Researcher: How can a minibinder cover a mixed surface, where oily and aromatic side chains from helices and strands lie beside charged ones? That is the problem posed by this CorA family divalent cation transporter from Lactobacillaceae.

The target, possibly a single domain of the protein: MIKPEKTINGTKWIETIQINAEERATLEDQYGIDEDIIEYVTDNDESTNYVYDINEDDQLFIFLAPYALDKDALRYITQPFGMLLHKGVLFTFNQSHIPEVNTALSSALDNPEVKSVDAFILETLFTVVDSFIPISRGIRTCLDTLTFDLILVKLDQKQEFLIHEKLCTPL

The starting binder: MEKAYELVEKVVDVLENRSDDEDSDEKLRSLLEEFRKEARQIANDSSSSSSGDFNFEGSNLTRVFLLVLRIDRPLLRRQ

Backbone model:
């Protein structure tokens, strides 16, 4: 879905959620977004990244957000969302329809202290970071109780935030 | 920007030494809020001057984004 255009302090904002093939073609043909960028933001296996295209003056920010608790494995799964600055327009890509991203975007839009598109991007990002604090604490408490090494999620990997029953309860 | 760098170092230090009590979480939230406010001020600066054409390291937005990425690592795991 490509939502109706909004404005953030004079900058156009086009919000997208789970774009299909026809909407992808619209973004490429109507807005001139490079096919490689579209591939980047629609790839669910992508990790946190920053891409700057000097020729197109594009800034792409890809960041992981908490997506779902895998109840069978007792671990938290993350999924990427993307924000693109392209020719003075902000595009956001919530391909996994992450509720925390929708909340973060709405909160940033309503924040009167956000007075630029750059601040909007960062405010959205900080709200997503905040959502990891209670998840991260739950895992830390389990690890401390059981004295296990955490299965590490590296910064440069597509990663799941793990809440693992084996770490909290002996099997 | 110098204050943003100092705040990130404090956040990373708190995250690496984080205890499992509620006071530790409140300290973390307080530092993150301070960093968030500093980042917002930097981003709201209307003079948002990049260092000219296409310097990956020159944009204040880019610099702050990279600082936030340093926080993700300790939030998601131990180290």
């Amino acid at each position: 879905m490509i939502k109706p255009e909004k404005t953030i302090n004079g900058t156009k904002w086009i919000e997208t959620i789970q774009i299909n093939a026809e909407e992808r073609a619209t973004l490429e043909d109507q807005y001139g977004i490079d096919e490689d960028i579209i591939e980047y933001v629609t790839d669910n296996d992508e990790s946190t990244n920053y891409v700057y295209d000097i020729n197109e003056d594009d800034q792409l920010f890809i960041f992981l957000a908490p997506y779902a608790l895998d109840k069978d494995a007792l671990r938290y799964i993350t999924q990427p969302f993307g924000m693109l600055l392209h020719k003075g327009v902000l595009f956001t890509f919530n391909q996994s329809h992450i509720p925390e991203v929708n909340t973060a975007l709405s909160s940033a839009l309503d924040n009167p202290e956000v007075k630029s598109v750059d601040a909007f991007i960062l405010e959205t990002l900080f709200t997503v970071v905040d959502s990891f604090i209670p998840i991260s604490r739950g895992i830390r408490t389990c690890l401390d109780t059981l004295t296990f090494d955490l299965i590490l999620v590296k910064l440069d990997q597509k990663q799941e935030f793990l809440i693992h029953e084996k770490l909290c309860t002996p099997l | 920007m110098e204050k943003a760098y100092e705040l990130v170092e404090k956040v990373v230090d708190v995250l690496e030494n984080r205890s499992d009590d509620e006071d530790s979480d409140e300290k973390l939230r307080s530092l993150l809020e301070e960093f968030r406010k500093e980042a917002r001020q930097i981003a709201n600066d209307s003079s948002s001057s990049s260092s000219g054409d296409f310097n990956f390291e020159g944009s204040n937005l880019t610099r702050v984004f990279l600082l936030v990425l340093r926080i993700d690592r300790p939030l998601l795991r131990r180290q």

Modeller: Every structure and effect on binding here is computed from modelled interfaces, not measured. Initially, binder helix 2 lies against target F126 and I133, and its R36 and R40 pair with acidic residues. Helix 3 spans the target's helical L122 and L125 and the strand residues F61 and F63.

Researcher: What does F35W+F54E+R77A do to the starting binder?

Modeller: It ranks worse, so the start remains the working design. Binder F35 lay against target F126 and loop residue F54 against target Y52, while R77 had no regular partner. The variant cannot be placed reliably, so crowding by tryptophan and lost aromatic packing are only possibilities.

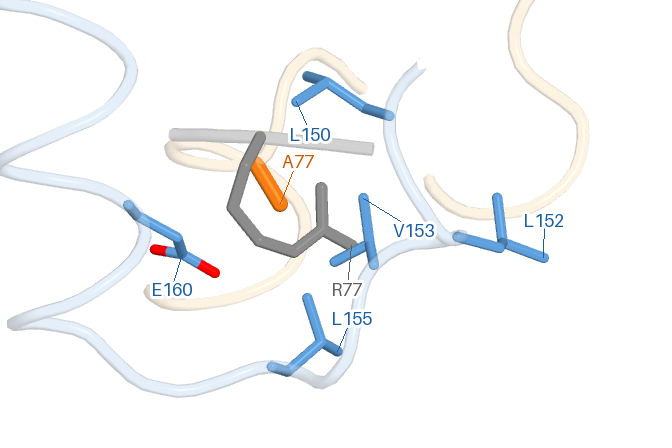
R77A near target L150, L152 and V153, with the old side chain gray, the new one orange and target residues blue. Here and below, any dashes link polar atoms that lie close in one sampled model; the description keeps to bonds found in a majority of the models.

Researcher: And D25Y+F35A+R78Y?

Modeller: The rank is about the same, and the changes are dropped. In a shifted pose, binder Y25 trades a salt bridge with target R137 for packing, while binder E22 picks up that bridge. A35 still meets target F126, and Y78 reaches target I139, R140 and L143. Hydrogen bonds lost elsewhere may offset the gains.

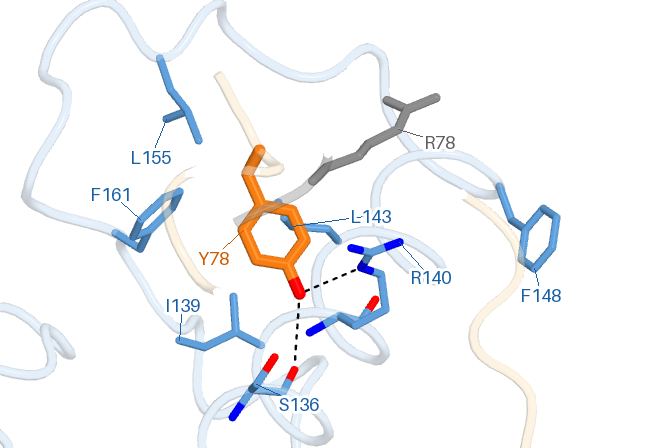
R78Y with target I139, R140 and L143.

Researcher: What about L32M+D72Q+L75I+Q79M?

Modeller: This ranks better and becomes the working design. The pose moves, and M32 gives up leucine's packing against target I133. On helix 3, Q72 keeps target F63 and adds hydrogen bonds to target N49 and the L64 backbone. I75 exchanges a backbone hydrogen bond for packing against target F132 and I133, and terminal M79 finds target Y76, F132 and S136. Removing a charge beside an aromatic ring plausibly helps, but no change is isolated.

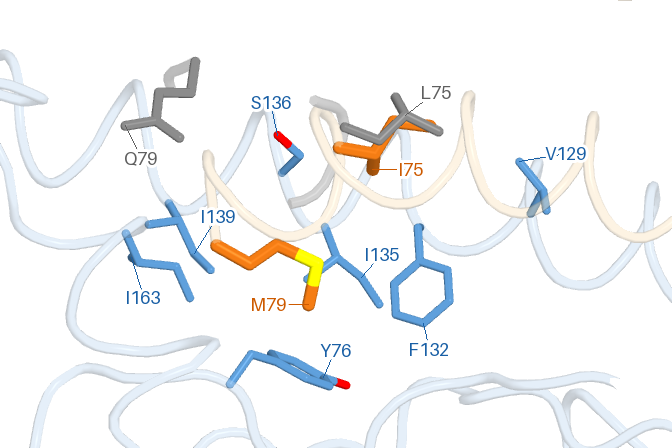
Q79M and L75I near target Y76, F132 and S136, with the old binder overlaid on the new pose.

Researcher: How does F35V+L61A+Q72L+L76Y fare?

Modeller: It is expected to hurt and is set aside. Binder L61, on helix 3, nestled among target F61, D118, I121 and L122; alanine reaches only D118. L72 loses glutamine's hydrogen bonds, although binder Y76 forms its own with target T48 and L64, and V35 retains target F126. An underfilled hydrophobic pocket may outweigh the new contacts.

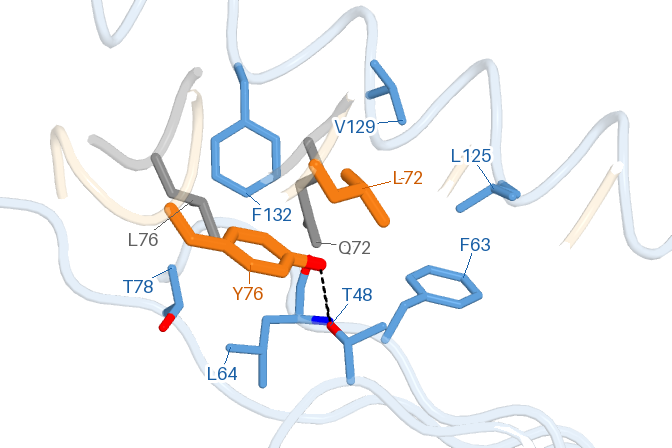
L76Y and Q72L with target T48, L64, V129 and F132.

Researcher: What happens with R18K+D20Y+F35I?

Modeller: The modelled interface deteriorates, so the working design stands. In the binder loop, position 18 stays unengaged and Y20 gains contact with target R137. I35 touches target F126, as phenylalanine did. The pose shifts, but these contacts do not explain the decline.

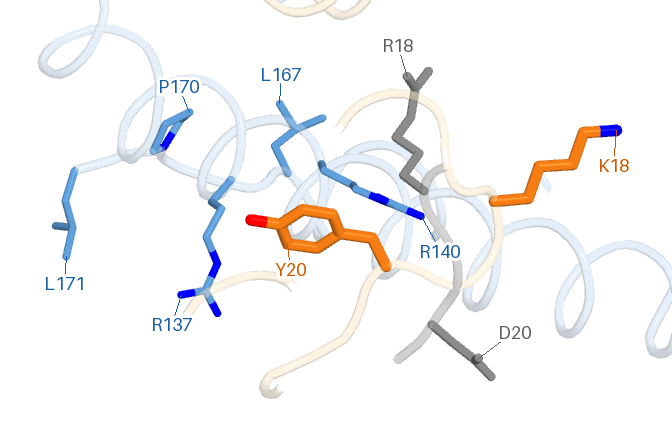
D20Y and R18K near target R137 and R140.

Researcher: And F56P alone?

Modeller: It is predicted to be tolerated, with no clear gain, and is not kept. Binder F56 has no lasting contact in the working design. Proline settles against target Y50 and Y52, and binder F54 also meets that Y52, so extra contacts need not raise the rank.

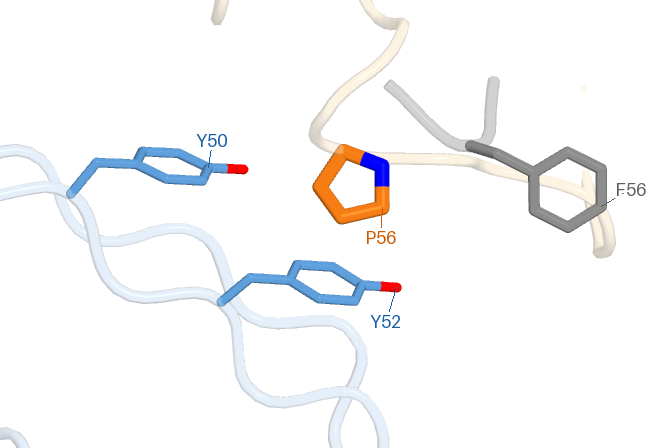
F56P beside target Y50 and Y52, with the old binder overlaid on the new pose.

Researcher: What comes of L61M+F65L+I71E?

Modeller: By the model, it is far less likely to bind, and it is discarded. Binder L61 filled its pocket, F65 lay against target V51, F61, F63 and L125, and I71 grazed target V129. No dependable pose emerges. Losing the ring and adding charge near this oily surface could both contribute.

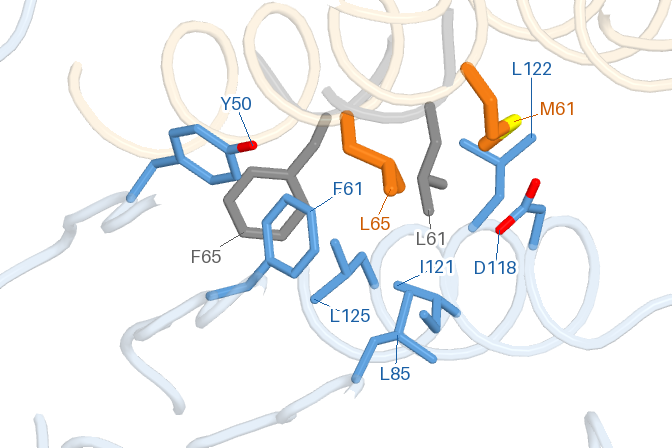
F65L and L61M with target F61, I121, L122 and L125.

Researcher: What about R18L by itself?

Modeller: The rank is essentially unchanged, so arginine stays. Neither side chain holds a consistent contact with the target from this loop position.

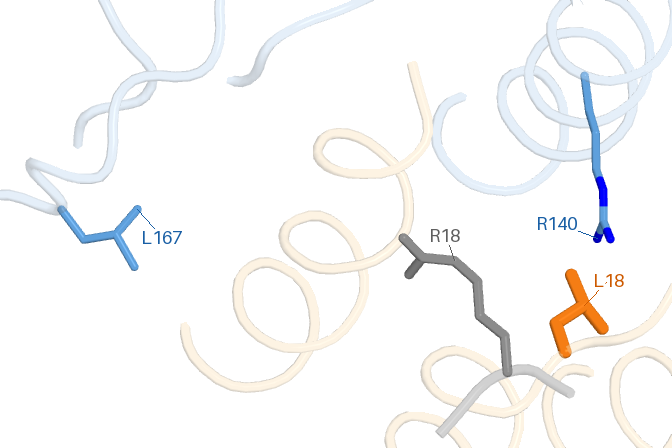
R18L near target R140 and L167.

Researcher: How about M32N+R40M+F65W?

Modeller: This is predicted to be very damaging and is dropped. Binder M32 only brushed the target, but R40 formed salt bridges with target E113 and E123, which methionine cannot make. Tryptophan may also be too bulky for the space around binder F65. Without a trustworthy pose, both explanations are tentative.

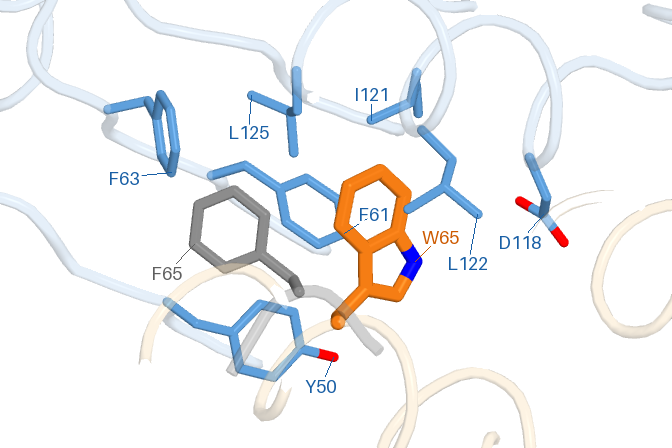
F65W among target Y50, F61, F63 and L125.

Researcher: And R40E+S59V+L61R?

Modeller: It ranks far worse and is not kept. The binder's placement is uncertain, but E40 would face the acids that arginine paired with, and R61 would bring charge into a largely hydrophobic pocket. Valine also lacks the hydroxyl of binder S59, which was hydrogen-bonded to target Q59.

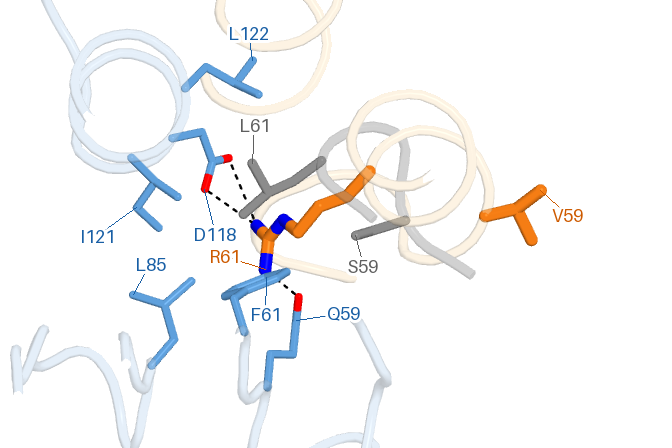
L61R and S59V with target Q59, F61, I121 and L122.

Researcher: What does V68L do?

Modeller: The modelled interface improves, and the change is carried forward. On helix 3, valine touched target F63 and F126; leucine touches target L125 and F126, and binder M32 now rests against F126 too. This isolated change suggests that a longer aliphatic side chain fills the space better.

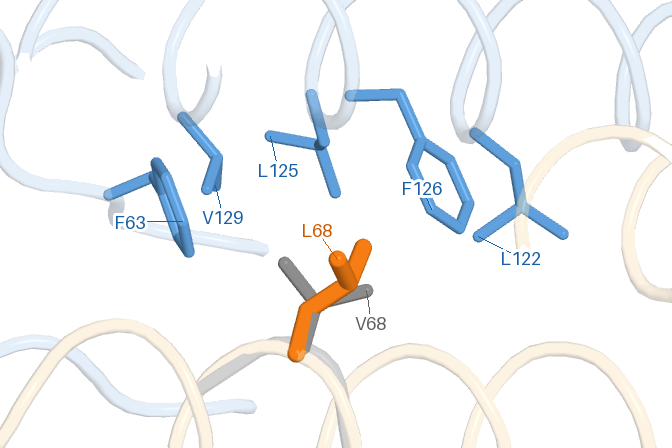
V68L with target F63, L125 and F126.

Researcher: What about R18L+D21S+E22D?

Modeller: It is expected to help and joins the working design. Binder L18 now skims target R140, positions 21 and 22 remain without stable partners, and A43 loses a backbone hydrogen bond to target S116. The contacts do not account for the gain, and R18L alone was neutral earlier.

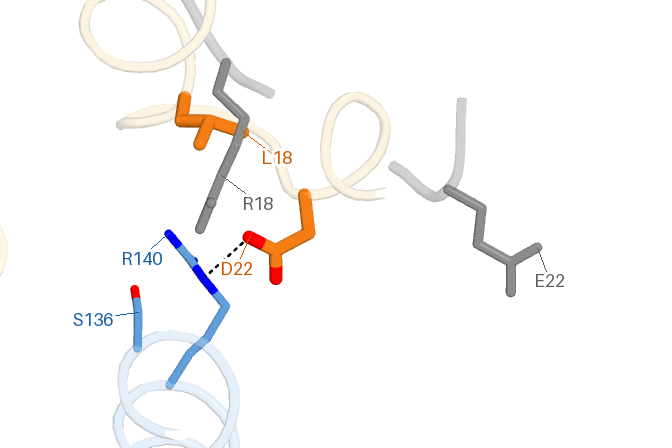
R18L and E22D near target S136 and R140.

Researcher: How does the trial of F56P+T62V+L66F go?

Modeller: It is predicted to be advantageous, and all three changes are kept. Binder T62 only grazed target Q59, while F56 and L66 were unengaged. Now P56, V62 and F66 gather around target Y50, with P56 and F54 against target Y52. Nonpolar cover for these tyrosines may explain the gain. F56P alone made no difference earlier, which points to the helix 3 changes or the combination.

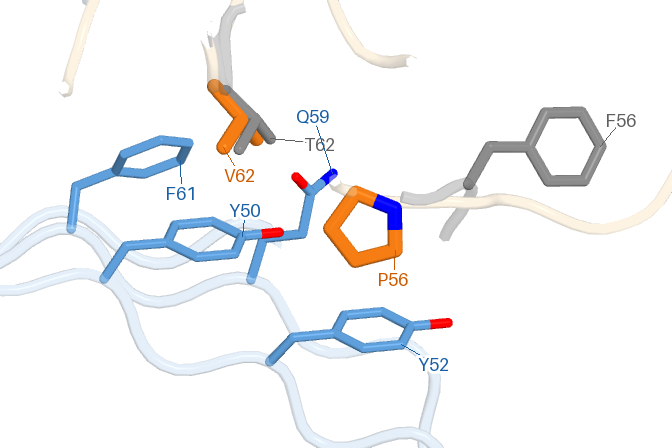
T62V and F56P with target Y50, Y52 and Q59.

Researcher: And A39F+L61W+F65W?

Modeller: That ranks far worse, leaving the working design in place. Binder A39 already sat against target F126, L61 occupied its pocket, and F65 stretched from target T48 to L125. All three grow, and no reliable pose results, suggesting that snug spaces are overfilled.

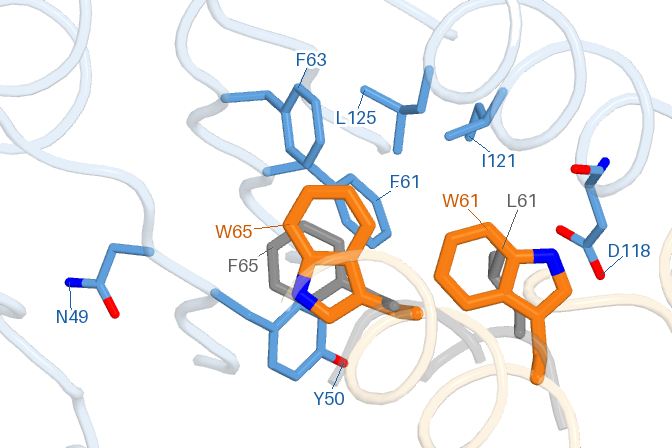
F65W and L61W with target F61, F63, I121 and L125.

Researcher: What happens with F54Q+F65N+I75L?

Modeller: The modelled interface deteriorates sharply, and the changes are dropped. Binder Q54 lets go of target Y52 and Q59. N65 retains only target F61 and F63 from phenylalanine's broad footprint, whereas L75 keeps target F132 and adds I133. Replacing aromatic rings with polar amides is the likely cost.

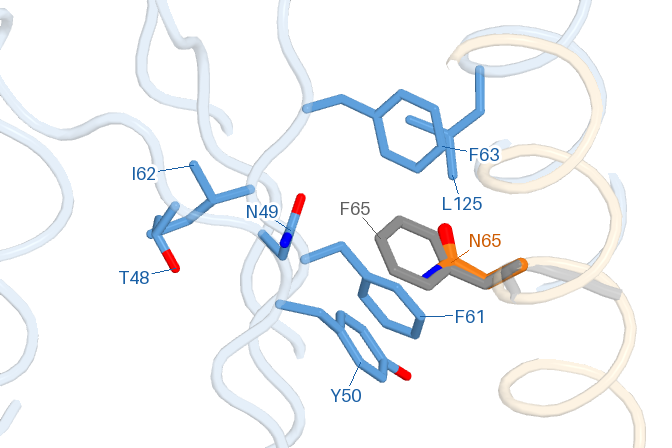
F65N among target Y50, F61, F63 and L125.

Researcher: What about S21L+R40P+L61Q?

Modeller: It is expected to hurt greatly and is not adopted. Binder position 21 loses a faint contact with target R137. P40 forfeits the salt bridges and may distort helix 2, where N44 loses hydrogen bonds to the target backbone. Q61 hydrogen-bonds to the backbone of target D118, but loses target I121 and puts a polar group in oily surroundings.

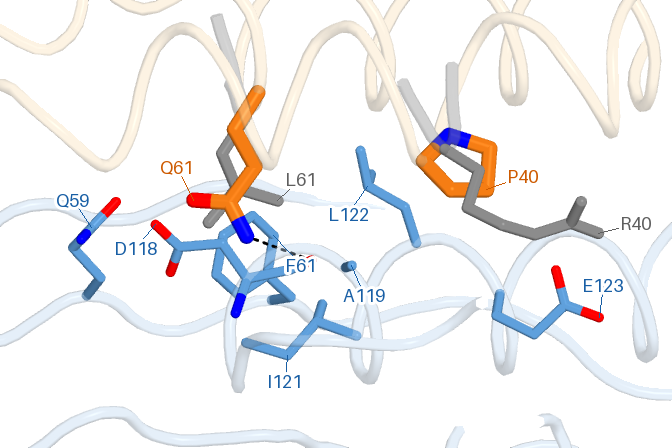
L61Q and R40P with target F61, D118, I121 and E123.

Researcher: And L68V+I75K+R78A?

Modeller: The model makes this far less likely to bind, so it is discarded. In a shifted pose, binder V68 loses target F63, and both K75 and M79 leave target F132. R78A removes a like charge near target R140, but the lost hydrophobic packing apparently matters more.

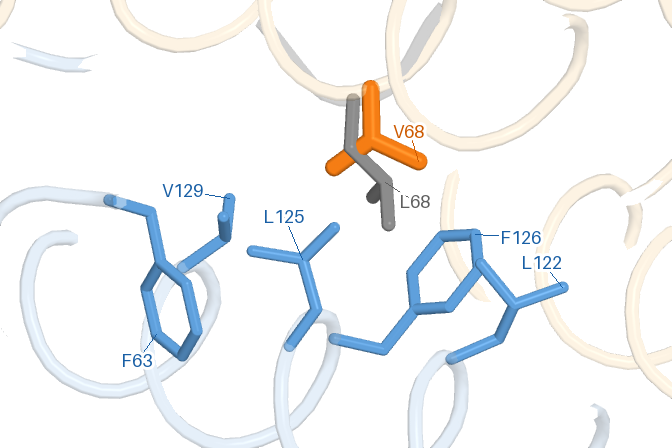
L68V with target F63, L125 and F126.

Researcher: Which design is best overall?

Modeller: The one carrying L32M+D72Q+L75I+Q79M, V68L, R18L+D21S+E22D and F56P+T62V+L66F. It ranks far better than the start, and its interface is predicted with confidence.

Its sequence: MEKAYELVEKVVDVLENLSDSDDSDEKLRSLMEEFRKEARQIANDSSSSSSGDFNPEGSNLVRVFFLLLRIQRPILRRM

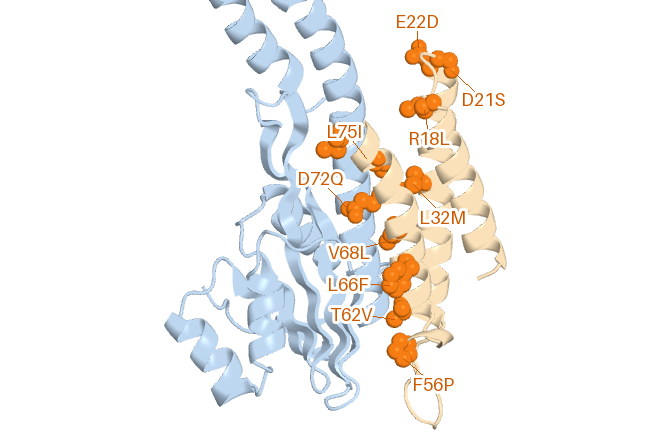
The final complex, with the target pale blue, the binder pale orange and side chains that differ from the start as orange spheres.

Researcher: What does this target want from a binder?

Modeller: The predictions favor a closely fitted hydrophobic face on helix 3: leucine at 61 beside target I121 and L122, phenylalanine at 65 across the aromatic strands, and leucine at 68 against target L125 and F126. Of these, only position 68 was changed alone.

Around that core, they favor nonpolar residues at binder 54, 56, 62 and 66 over target Y50 and Y52, and at 75, 76 and 79 around target F132. A neutral hydrogen-bonding residue suits binder 72, and arginines at 36 and 40 complement target E113, E123 and D130.

The combined changes argue against shrinking, enlarging or adding polarity at binder 61 and 65, replacing arginine at 40, and putting a charge at 75.